# Changing an antibody Fv against an Emmerichvirinae phage protein

A leucine in a loop of this Emmerichvirinae phage protein stood out in the starting complex, because both the heavy chain (HC) and the light chain (LC) of the antibody closed around it. Every structure and binding outcome described here was computed rather than measured.

Target sequence: MKIKYVNYNYIPVDFHGICLIVPYKFKDGWVAMNDGGTVFAFINRPHSSLGYWLDDKPGFDTETIATVETDIPWCDTIVRVMK

Starting Fv: VH: QVQLTESGPGLVAPSQSLSITCTVSGFSVTDYWMHWVRQPPGKGLEWLVVILTNGKILYNSALKSRLSISKDNSKSQVFLKMNSLQTDDTAMYYCARELGTAYWGQGTTLTVSS VL: DIELTQSPATLSVTPGDSVSLSCRASQSVYDVLHWYQQKSHESPRLLIKYASESVSGIPSRFSGSGSGTDFTLSINSVETEDFGMYFCQQIHSAPVTFGGGTKLEIK

Predicted complex (target, then binder):
């Protein structure tokens, strides 16, 4: 009987006092919360428009992480994953 | 190459409705935010409406009661409708793509006159 | 609604001069402020995005600075093709708003 293990690398990020877990591919990236409380991870530093944090390219460089309730203005939420 | 082209009726009588079409090429209308903006002759730009990639629509509140926007992804088209036209609706009407570098069409002129 | 106030309304300059155009927002738009050029009978052309980011195909003599409420577009050594209207745009929050424009004209 053979067992194959699949390693998943996740890292914690301190998101304004909340510990979020993000995939390792975002280690040099950012986490930010849209207007409405949805938190995304980004490989590239995102920009904001009309309540959303956005990568300049549609594609695979972002991921939905969580929904958060907070009093912090959504524009002030961007943080680095690893400092 | 990214291209946007507006087409519309040109001349419309007061109280009638506007229907204008933005036809795009070089990208999918499902992947970008699509805006409508107008510019009265010799005046500044006025934002009208945007349809987002998730289907959410944000309107200029001053005009919301008269505006609608829709898109047809299979035809690569975005549509603007505006009701109850008055002479101060006379303007150049532009569609524009957002997300990353913004691209604008050449515009289509609407004249509202008796 | 966030009001954008551009000054001056008109700049009359000689080619080769360097100029600065101002845009002031009625409340913070962070860095979500874009600059456009519009020549007579043309659609707007994006020059600077997010206050200071360069745009591919735009001459390096165009640059932007500022954040929050006070923004500046700078043109180093104005060329004859630079004459026209310049608008700032905020897209931080709806409704999207534009400044009234600055006309750059030949002296």
């Amino acid at each position: 009987m053979k067992i194959k293990y699949v390693n998943y690398n996740y890292i914690p990020v301190d998101f304004h006092g909340i510990c979020l877990i993000v995939p390792y591919k975002f280690k040099d990236g950012w986490v930010a919360m849209n207007d409405g409380g949805t938190v995304f991870a980004f490989i590239n530093r995102p920009h904001s428009s009309l309540g959303y944090w956005l990568d300049d390219k549609p594609g695979f460089d972002t991921e939905t992480i969580a929904t958060v309730e907070t009093d912090i203005p959504w524009c002030d939420t961007i943080v680095r994953v690893m400092k | 190459q990214v291209q946007l082209t507006e087409s519309g009726p040109g001349l419309v009588a007061p109280s009638q409705s506007l229907s204008i079409t933005c036809t795009v090429s070089g990208f999918s209308v499902t992947d970008y935010w699509m805006h409508w903006v107008r510019q009265p002759p010799g005046k500044g730009l006025e934002w009208l409406v945007v349809i987002l990639t998730n289907g959410k629509i944000l309107y200029n509140s001053a005009l919301k009661s008269r505006l609608s926007i829709s898109k047809d992804n299979s035809k690569s088209q975005v549509f603007l409708k505006m009701n109850s036209l008055q002479t101060d609706d006379t303007a150049m009407y532009y569609c524009a793509r957002e997300l990353g570098t913004a691209y604008w069409g050449q515009g289509t002129t609407l004249t509202v006159s008796s | 609604d966030i009001e954008l106030t551009q000054s001056p309304a008109t700049l009359s300059v000689t080619p080769g001069d360097s100029v600065s155009l101002s845009c002031r927002a009625s409340q913070s738009v962070y860095d979500v402020l874009h600059w456009y050029q519009q020549k007579s009978h043309e659609s707007p052309r994006l020059l600077i995005k997010y206050a200071s980011e360069s745009v591919s195909g735009i001459p390096s003599r165009f640059s932007g600075s500022g954040s929050g409420t006070d923004f500046t577009l700078s043109i180093n050594s104005v060329e004859t093709e630079d004459f026209g209207m310049y608008f700032c745009q905020q897209i931080h929050s709806a409704p999207v708003t534009f400044g009234g424009g600055t006309k750059l004209e030949i002296k």

Numbering is sequential along each chain, and residues without an HC or LC label belong to the target. That leucine, Leu50, was flanked by strands carrying His47 to Ser49 and Tyr52 to Asp55, with helical Trp74 to Asp76 nearby. Each mutant was compared with the parent, meaning the best design up to that point.

## 1. HC Tyr32→Trp and LC Tyr30→Trp

HC Tyr32 rested on Pro58, while LC Tyr30 covered Cys75 and Asp76 and hydrogen-bonded to the latter. The predicted binding call was no change. LC Trp30 kept those contacts and added Pro73, but HC Trp32 left Pro58, so a gain and a loss may have cancelled.

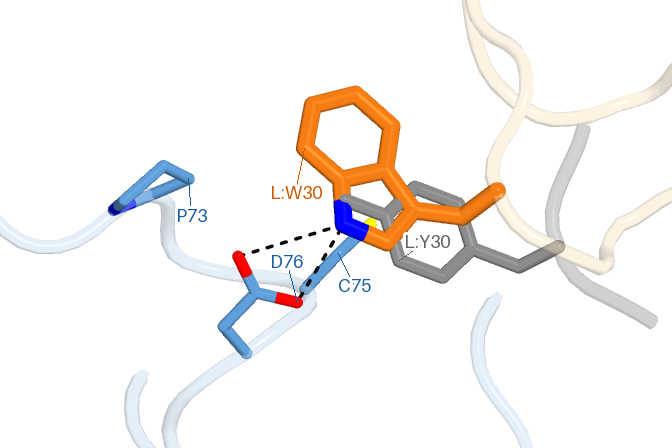
LC Tyr30→Trp beside Pro73, Cys75 and Asp76, with the old side chain gray, the new one orange and the target blue. Here and below, any dashes link polar atoms that lie close in one sampled model; only those that persist from model to model count as bonds in the text.

## 2. LC Tyr30→His and LC His92→Tyr

Both original residues touched Cys75, and LC His92 also shared a backbone hydrogen bond with Leu50. Predicted affinity decreased relative to the parent. LC Tyr92 reached Trp74 but lacked that bond, and the smaller LC His30 lost Asp76. Either could have contributed.

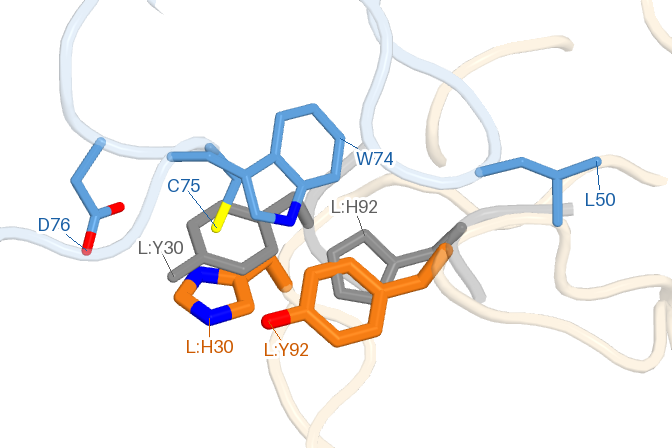
LC His92→Tyr and Tyr30→His with Leu50, Trp74, Cys75 and Asp76.

## 3. LC Tyr50→Lys

This CDR-L2 tyrosine lay against His47 and hydrogen-bonded to Ser49. With lysine, the modelled binder held the target less firmly. His47 packing survived, but the Ser49 bond vanished, as did the bond from LC Glu53 to His47. A flexible chain probably could not replace a rigid ring that both packs and positions a hydroxyl.

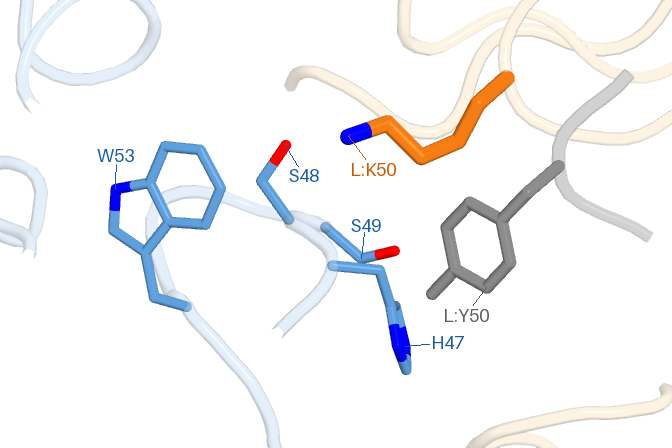
LC Tyr50→Lys near His47, Ser48 and Ser49.

## 4. HC Leu99→Phe

HC Leu99, in CDR-H3, packed against Leu54. The computed call for phenylalanine was no change. The ring touched the same leucine and found no new partner, so extra hydrophobic bulk apparently offered little.

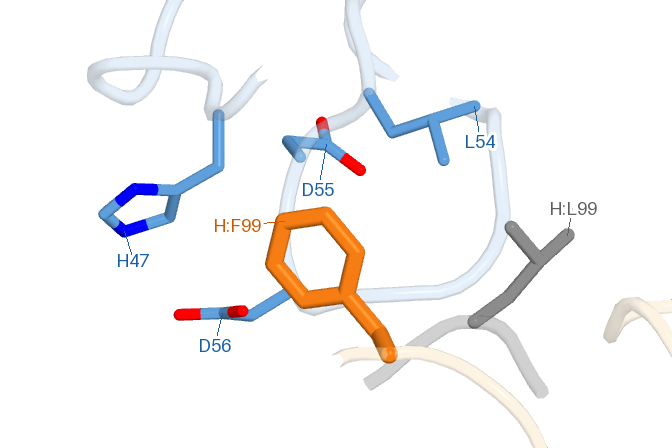
HC Leu99→Phe near Leu54, Asp55 and Asp56.

## 5. HC Leu52→Trp

This CDR-H2 leucine leaned on Tyr52. The mutant's predicted affinity roughly matched the parent's. Tryptophan kept the contact, while HC Leu58 came away from Leu50, suggesting room for a large ring but no net benefit.

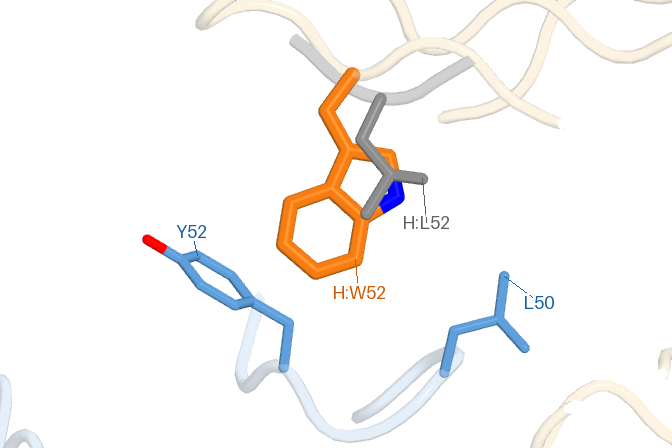
HC Leu52→Trp beside Leu50 and Tyr52.

## 6. LC His92→Phe

LC His92 touched Cys75 and bonded to Leu50 through its backbone. With phenylalanine, the binder was predicted to hold on about as firmly. Both interactions remained and Trp74 was added, so the imidazole's polarity seemed dispensable.

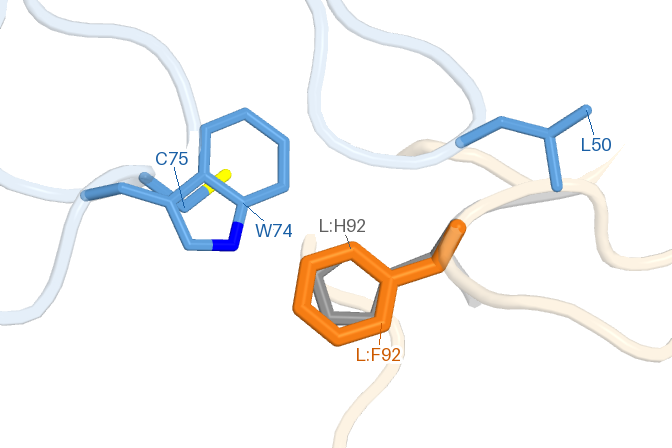
LC His92→Phe with Leu50, Trp74 and Cys75.

## 7. HC Leu52→Ile and LC Ser93→Pro

HC Leu52 contacted Tyr52, and LC Ser93 only grazed Leu50. The predicted call was a loss. Both replacements made much the same contacts, leaving the result unexplained, though proline may have strained the CDR-L3 backbone.

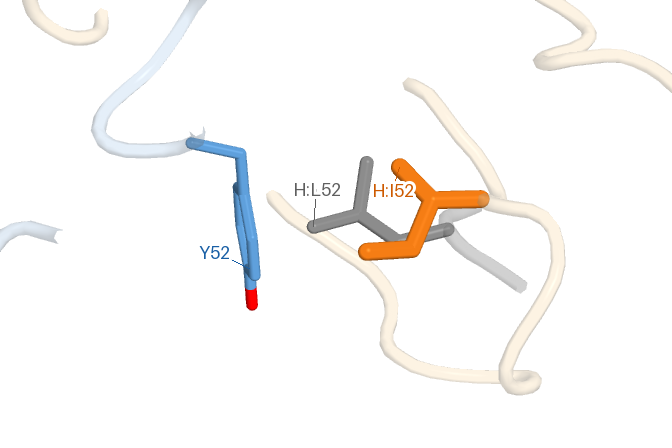
HC Leu52→Ile beside Tyr52.

## 8. LC Tyr30→Ile and LC Ile91→Trp

LC Tyr30 engaged Cys75 and Asp76, while LC Ile91 held Leu50 through packing and a backbone hydrogen bond. Predicted affinity fell sharply, and the complex could not be placed reliably. Tryptophan may have crowded Leu50, and isoleucine has no side-chain donor for Asp76, but the two effects could not be separated.

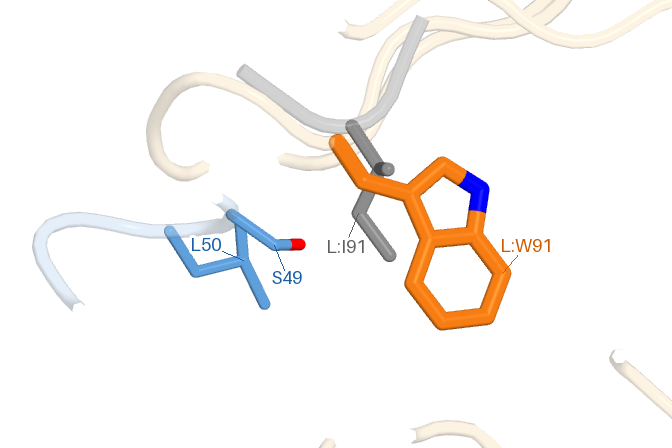
LC Ile91→Trp near Ser49 and Leu50.

## 9. HC Trp33→Leu and LC His92→Leu

HC Trp33 spanned Ser49, Leu50, Tyr52 and Leu54, and LC His92 sat by Leu50 and Cys75. The modelled mutant gripped the target less firmly. LC Leu92 kept the backbone bond and traded Cys75 for Trp74, whereas HC Leu33 merely brushed Leu50. Losing the broad indole surface was the likelier cause.

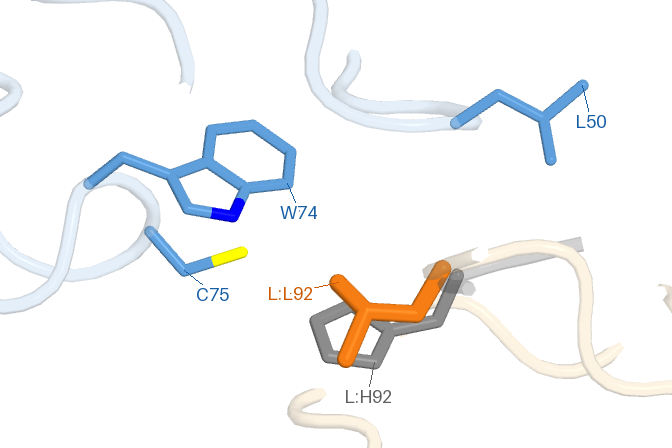
LC His92→Leu with Leu50, Trp74 and Cys75.

## 10. HC Lys56→Ile

This CDR-H2 lysine had only marginal contact with Tyr52. The computed binding call was no change. Isoleucine was equally distant, so the position probably contributed little in this parent.

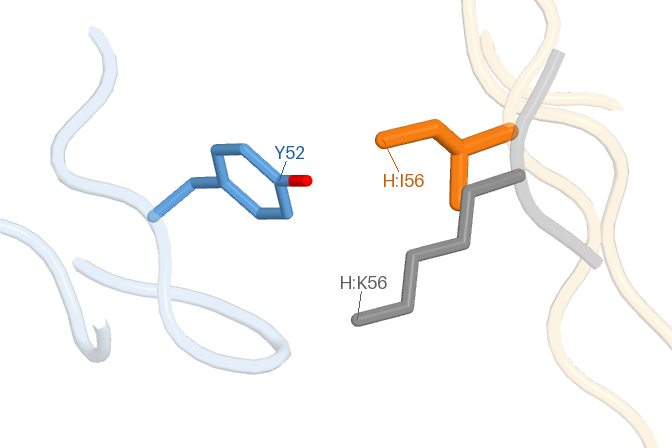
HC Lys56→Ile near Tyr52.

## 11. HC Leu99→Arg

The leucine's packing partner was Leu54, just ahead of Asp55 and Asp56. Predicted affinity increased, and this mutant became the parent. Arginine kept Leu54, extended to Asp56 and Pro58, and hydrogen-bonded to the Asp55 backbone. Its long stem and positive, hydrogen-donating tip likely suited this acidic stretch in a way phenylalanine could not.

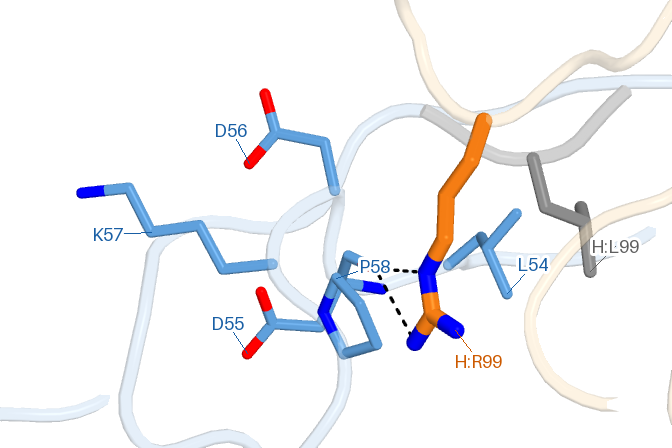
HC Leu99→Arg along Leu54, Asp55, Asp56, Lys57 and Pro58.

## 12. HC Leu52→Val and LC Tyr30→Asn

The original residues packed on Tyr52 and on Cys75 and Asp76, respectively. With both changes, the binder's predicted hold weakened. HC Val52 still met Tyr52, but LC Asn30 scarcely reached its partners, again hinting that this position needed a large ring. HC Arg99 left Leu54 and gained Lys57 packing and an Asp55 salt bridge, which evidently did not compensate.

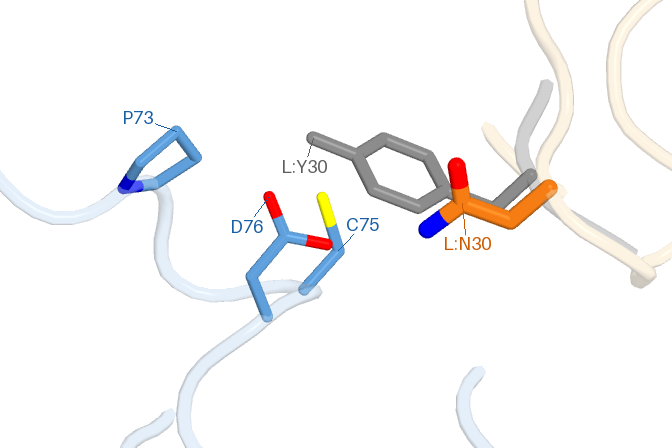
LC Tyr30→Asn near Pro73, Cys75 and Asp76.

## 13. HC Arg99→Ser and LC Ser93→Asn

HC Arg99 stretched from Leu54 to Pro58, while LC Ser93 skimmed Leu50. The modelled call was a loss. LC Asn93 stayed peripheral, and HC Ser99 kept only a faint touch on Asp56, so the missing arginine contacts were the probable reason.

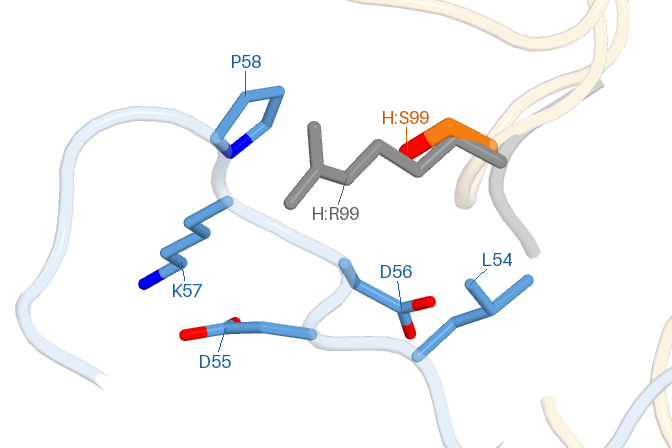
HC Arg99→Ser with the target stretch from Leu54 to Pro58.

## 14. LC Tyr30→Trp and LC Ala94→Ser

LC Tyr30 still covered Cys75 and Asp76, and LC Ala94 hardly touched Leu50. Computed affinity rose, and both changes were carried forward. The wider indole added Pro73 and kept a hydrogen bond to Asp76, while LC Ser94 remained marginal. That points toward the tryptophan, although it was never tested alone.

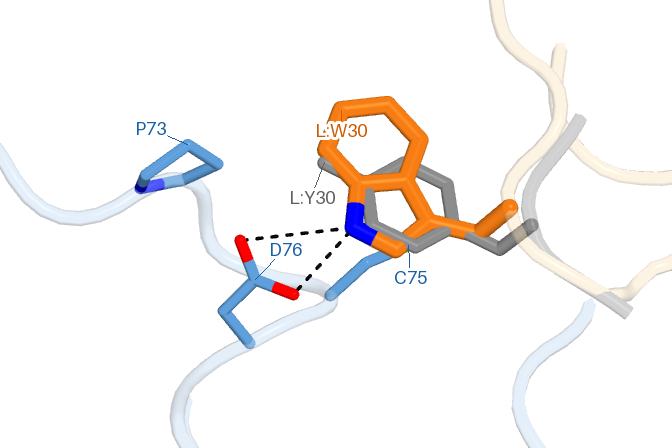
LC Tyr30→Trp against Pro73, Cys75 and Asp76.

## 15. LC Ile91→Val and LC Ser93→Thr

In this parent, LC Ile91 packed on Ser49 and Leu50 and bonded to the Leu50 backbone, with LC Ser93 at the fringe. The mutant was predicted to hold the target more firmly and became the parent. LC Val91 released Ser49 but kept both Leu50 interactions, LC Thr93 stayed peripheral, and LC Glu53 gained a salt bridge to Arg45. The light chain may have seated better, but neither change could be credited alone.

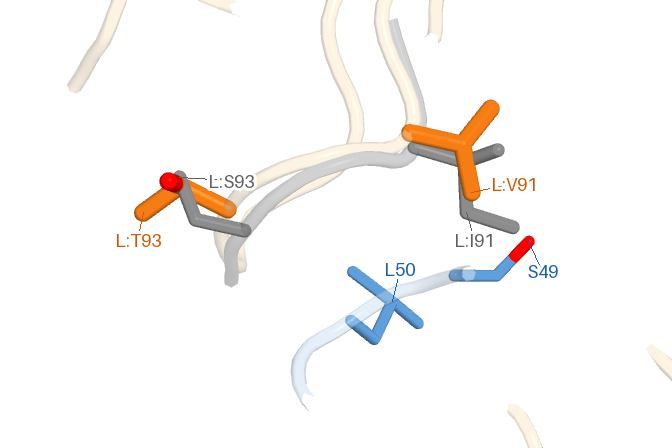
LC Ile91→Val and Ser93→Thr near Ser49 and Leu50.

## 16. HC Thr53→Leu and LC Val32→Asp

These residues made only glancing contact, with Leu54 and Ser48 respectively. The predicted call was a loss. HC Leu53 packed on Leu54 and LC Asp32 bonded to Ser48, but HC Tyr32 left Pro58, LC Tyr50 lost its Ser49 bond, and the Arg45 salt bridge broke. The new contacts seem to have cost more than they returned.

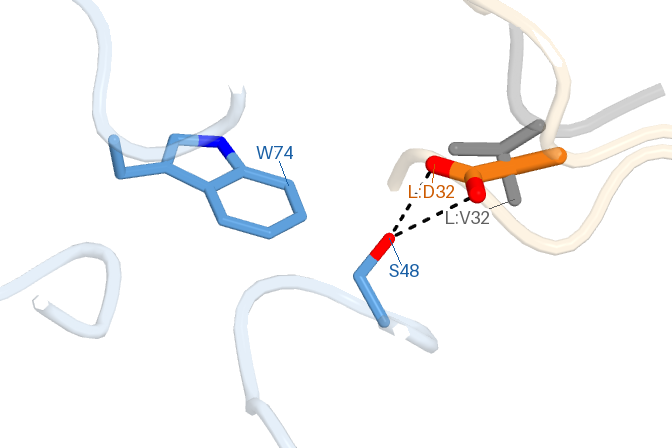
LC Val32→Asp near Ser48 and Trp74.

## 17. HC Leu58→Arg and LC Val32→Asp

HC Leu58 packed against Leu50, and LC Val32 lay just off Ser48. Modelled affinity dropped steeply, with no trustworthy binding arrangement. Burying charges on both sides of the hydrophobic centre may have been too costly, though there were no contacts to confirm it.

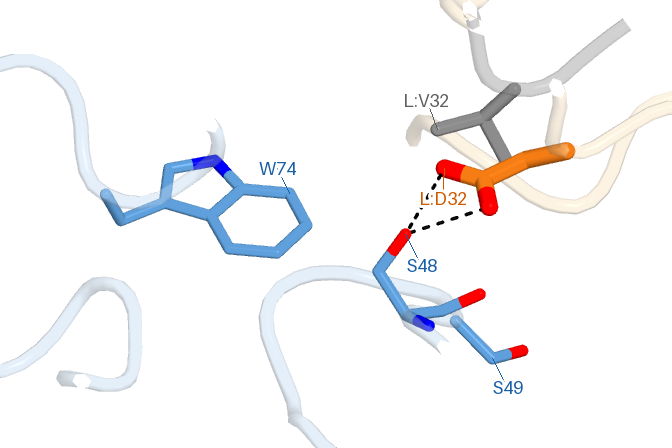
LC Val32→Asp near Ser48, Ser49 and Trp74.

## 18. HC Leu58→Arg and LC His92→Leu

HC Leu58 touched Leu50, while LC His92 by now packed only on Trp74. The binder was predicted to hold the target less firmly. LC Leu92 kept Trp74 and made backbone bonds to Leu50 and Gly51. HC Arg58 abandoned Leu50 for a hydrogen bond to Tyr52, while HC Lys56 lost its own bond to that residue. The Pro58 contact of HC Tyr32 and the Ser49 bond of LC Tyr50 also disappeared. Opening the shell around Leu50 was a plausible cause, but was not isolated.

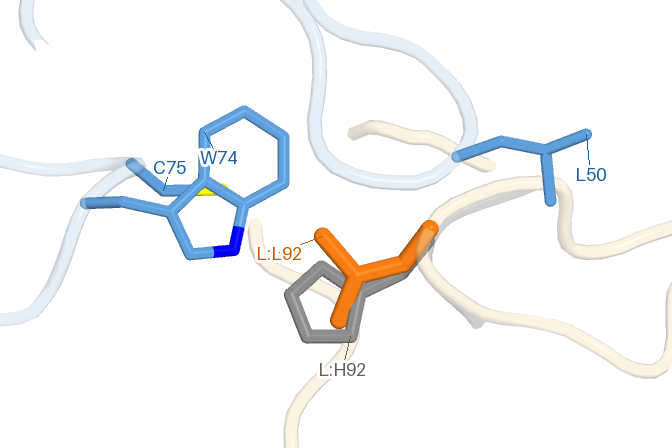
LC His92→Leu with Leu50, Trp74 and Cys75.

## What this target wants

Mutant 15 was the best overall, with a confidently modelled interface and far better predicted binding than the start. It carried HC Leu99→Arg together with LC Tyr30→Trp, Ile91→Val, Ser93→Thr and Ala94→Ser.

Final Fv: VH: QVQLTESGPGLVAPSQSLSITCTVSGFSVTDYWMHWVRQPPGKGLEWLVVILTNGKILYNSALKSRLSISKDNSKSQVFLKMNSLQTDDTAMYYCARERGTAYWGQGTTLTVSS VL: DIELTQSPATLSVTPGDSVSLSCRASQSVWDVLHWYQQKSHESPRLLIKYASESVSGIPSRFSGSGSGTDFTLSINSVETEDFGMYFCQQVHTSPVTFGGGTKLEIK

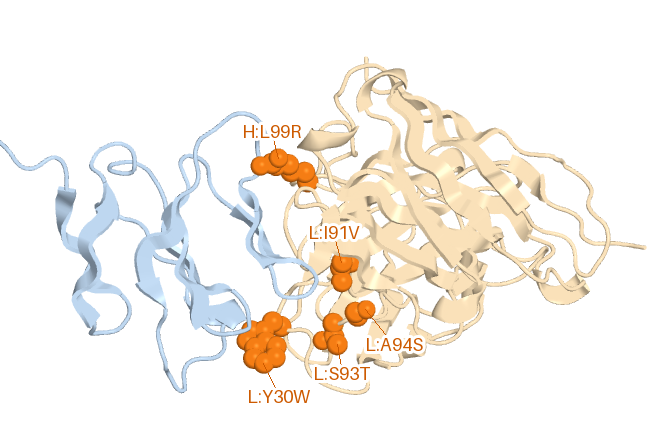
The final complex, with the target pale blue, the binder pale orange and the changed side chains as orange spheres.

The predictions favor a hydrophobic shell around Leu50, built from the broad ring of HC Trp33 and the aliphatic HC Leu58, LC Val91 and LC Val96, with a backbone bond from LC Val91. Around that shell, they favor a long cationic side chain at HC 99 for the Leu54 to Pro58 stretch, and a large aromatic donor at LC 30 for Pro73, Cys75 and Asp76. LC Tyr50, LC Glu53 and HC Glu98 supplied the polar contacts to Arg45, His47 and Ser49.

Larger rings at HC 52 and LC 92, or isoleucine at HC 56, made little predicted difference alone. Lysine at LC 50 is best avoided. On the weaker evidence of paired changes, so are smaller residues at HC 33, HC 99 and LC 30, bulk at LC 91, proline at LC 93, and charge at HC 58 or LC 32.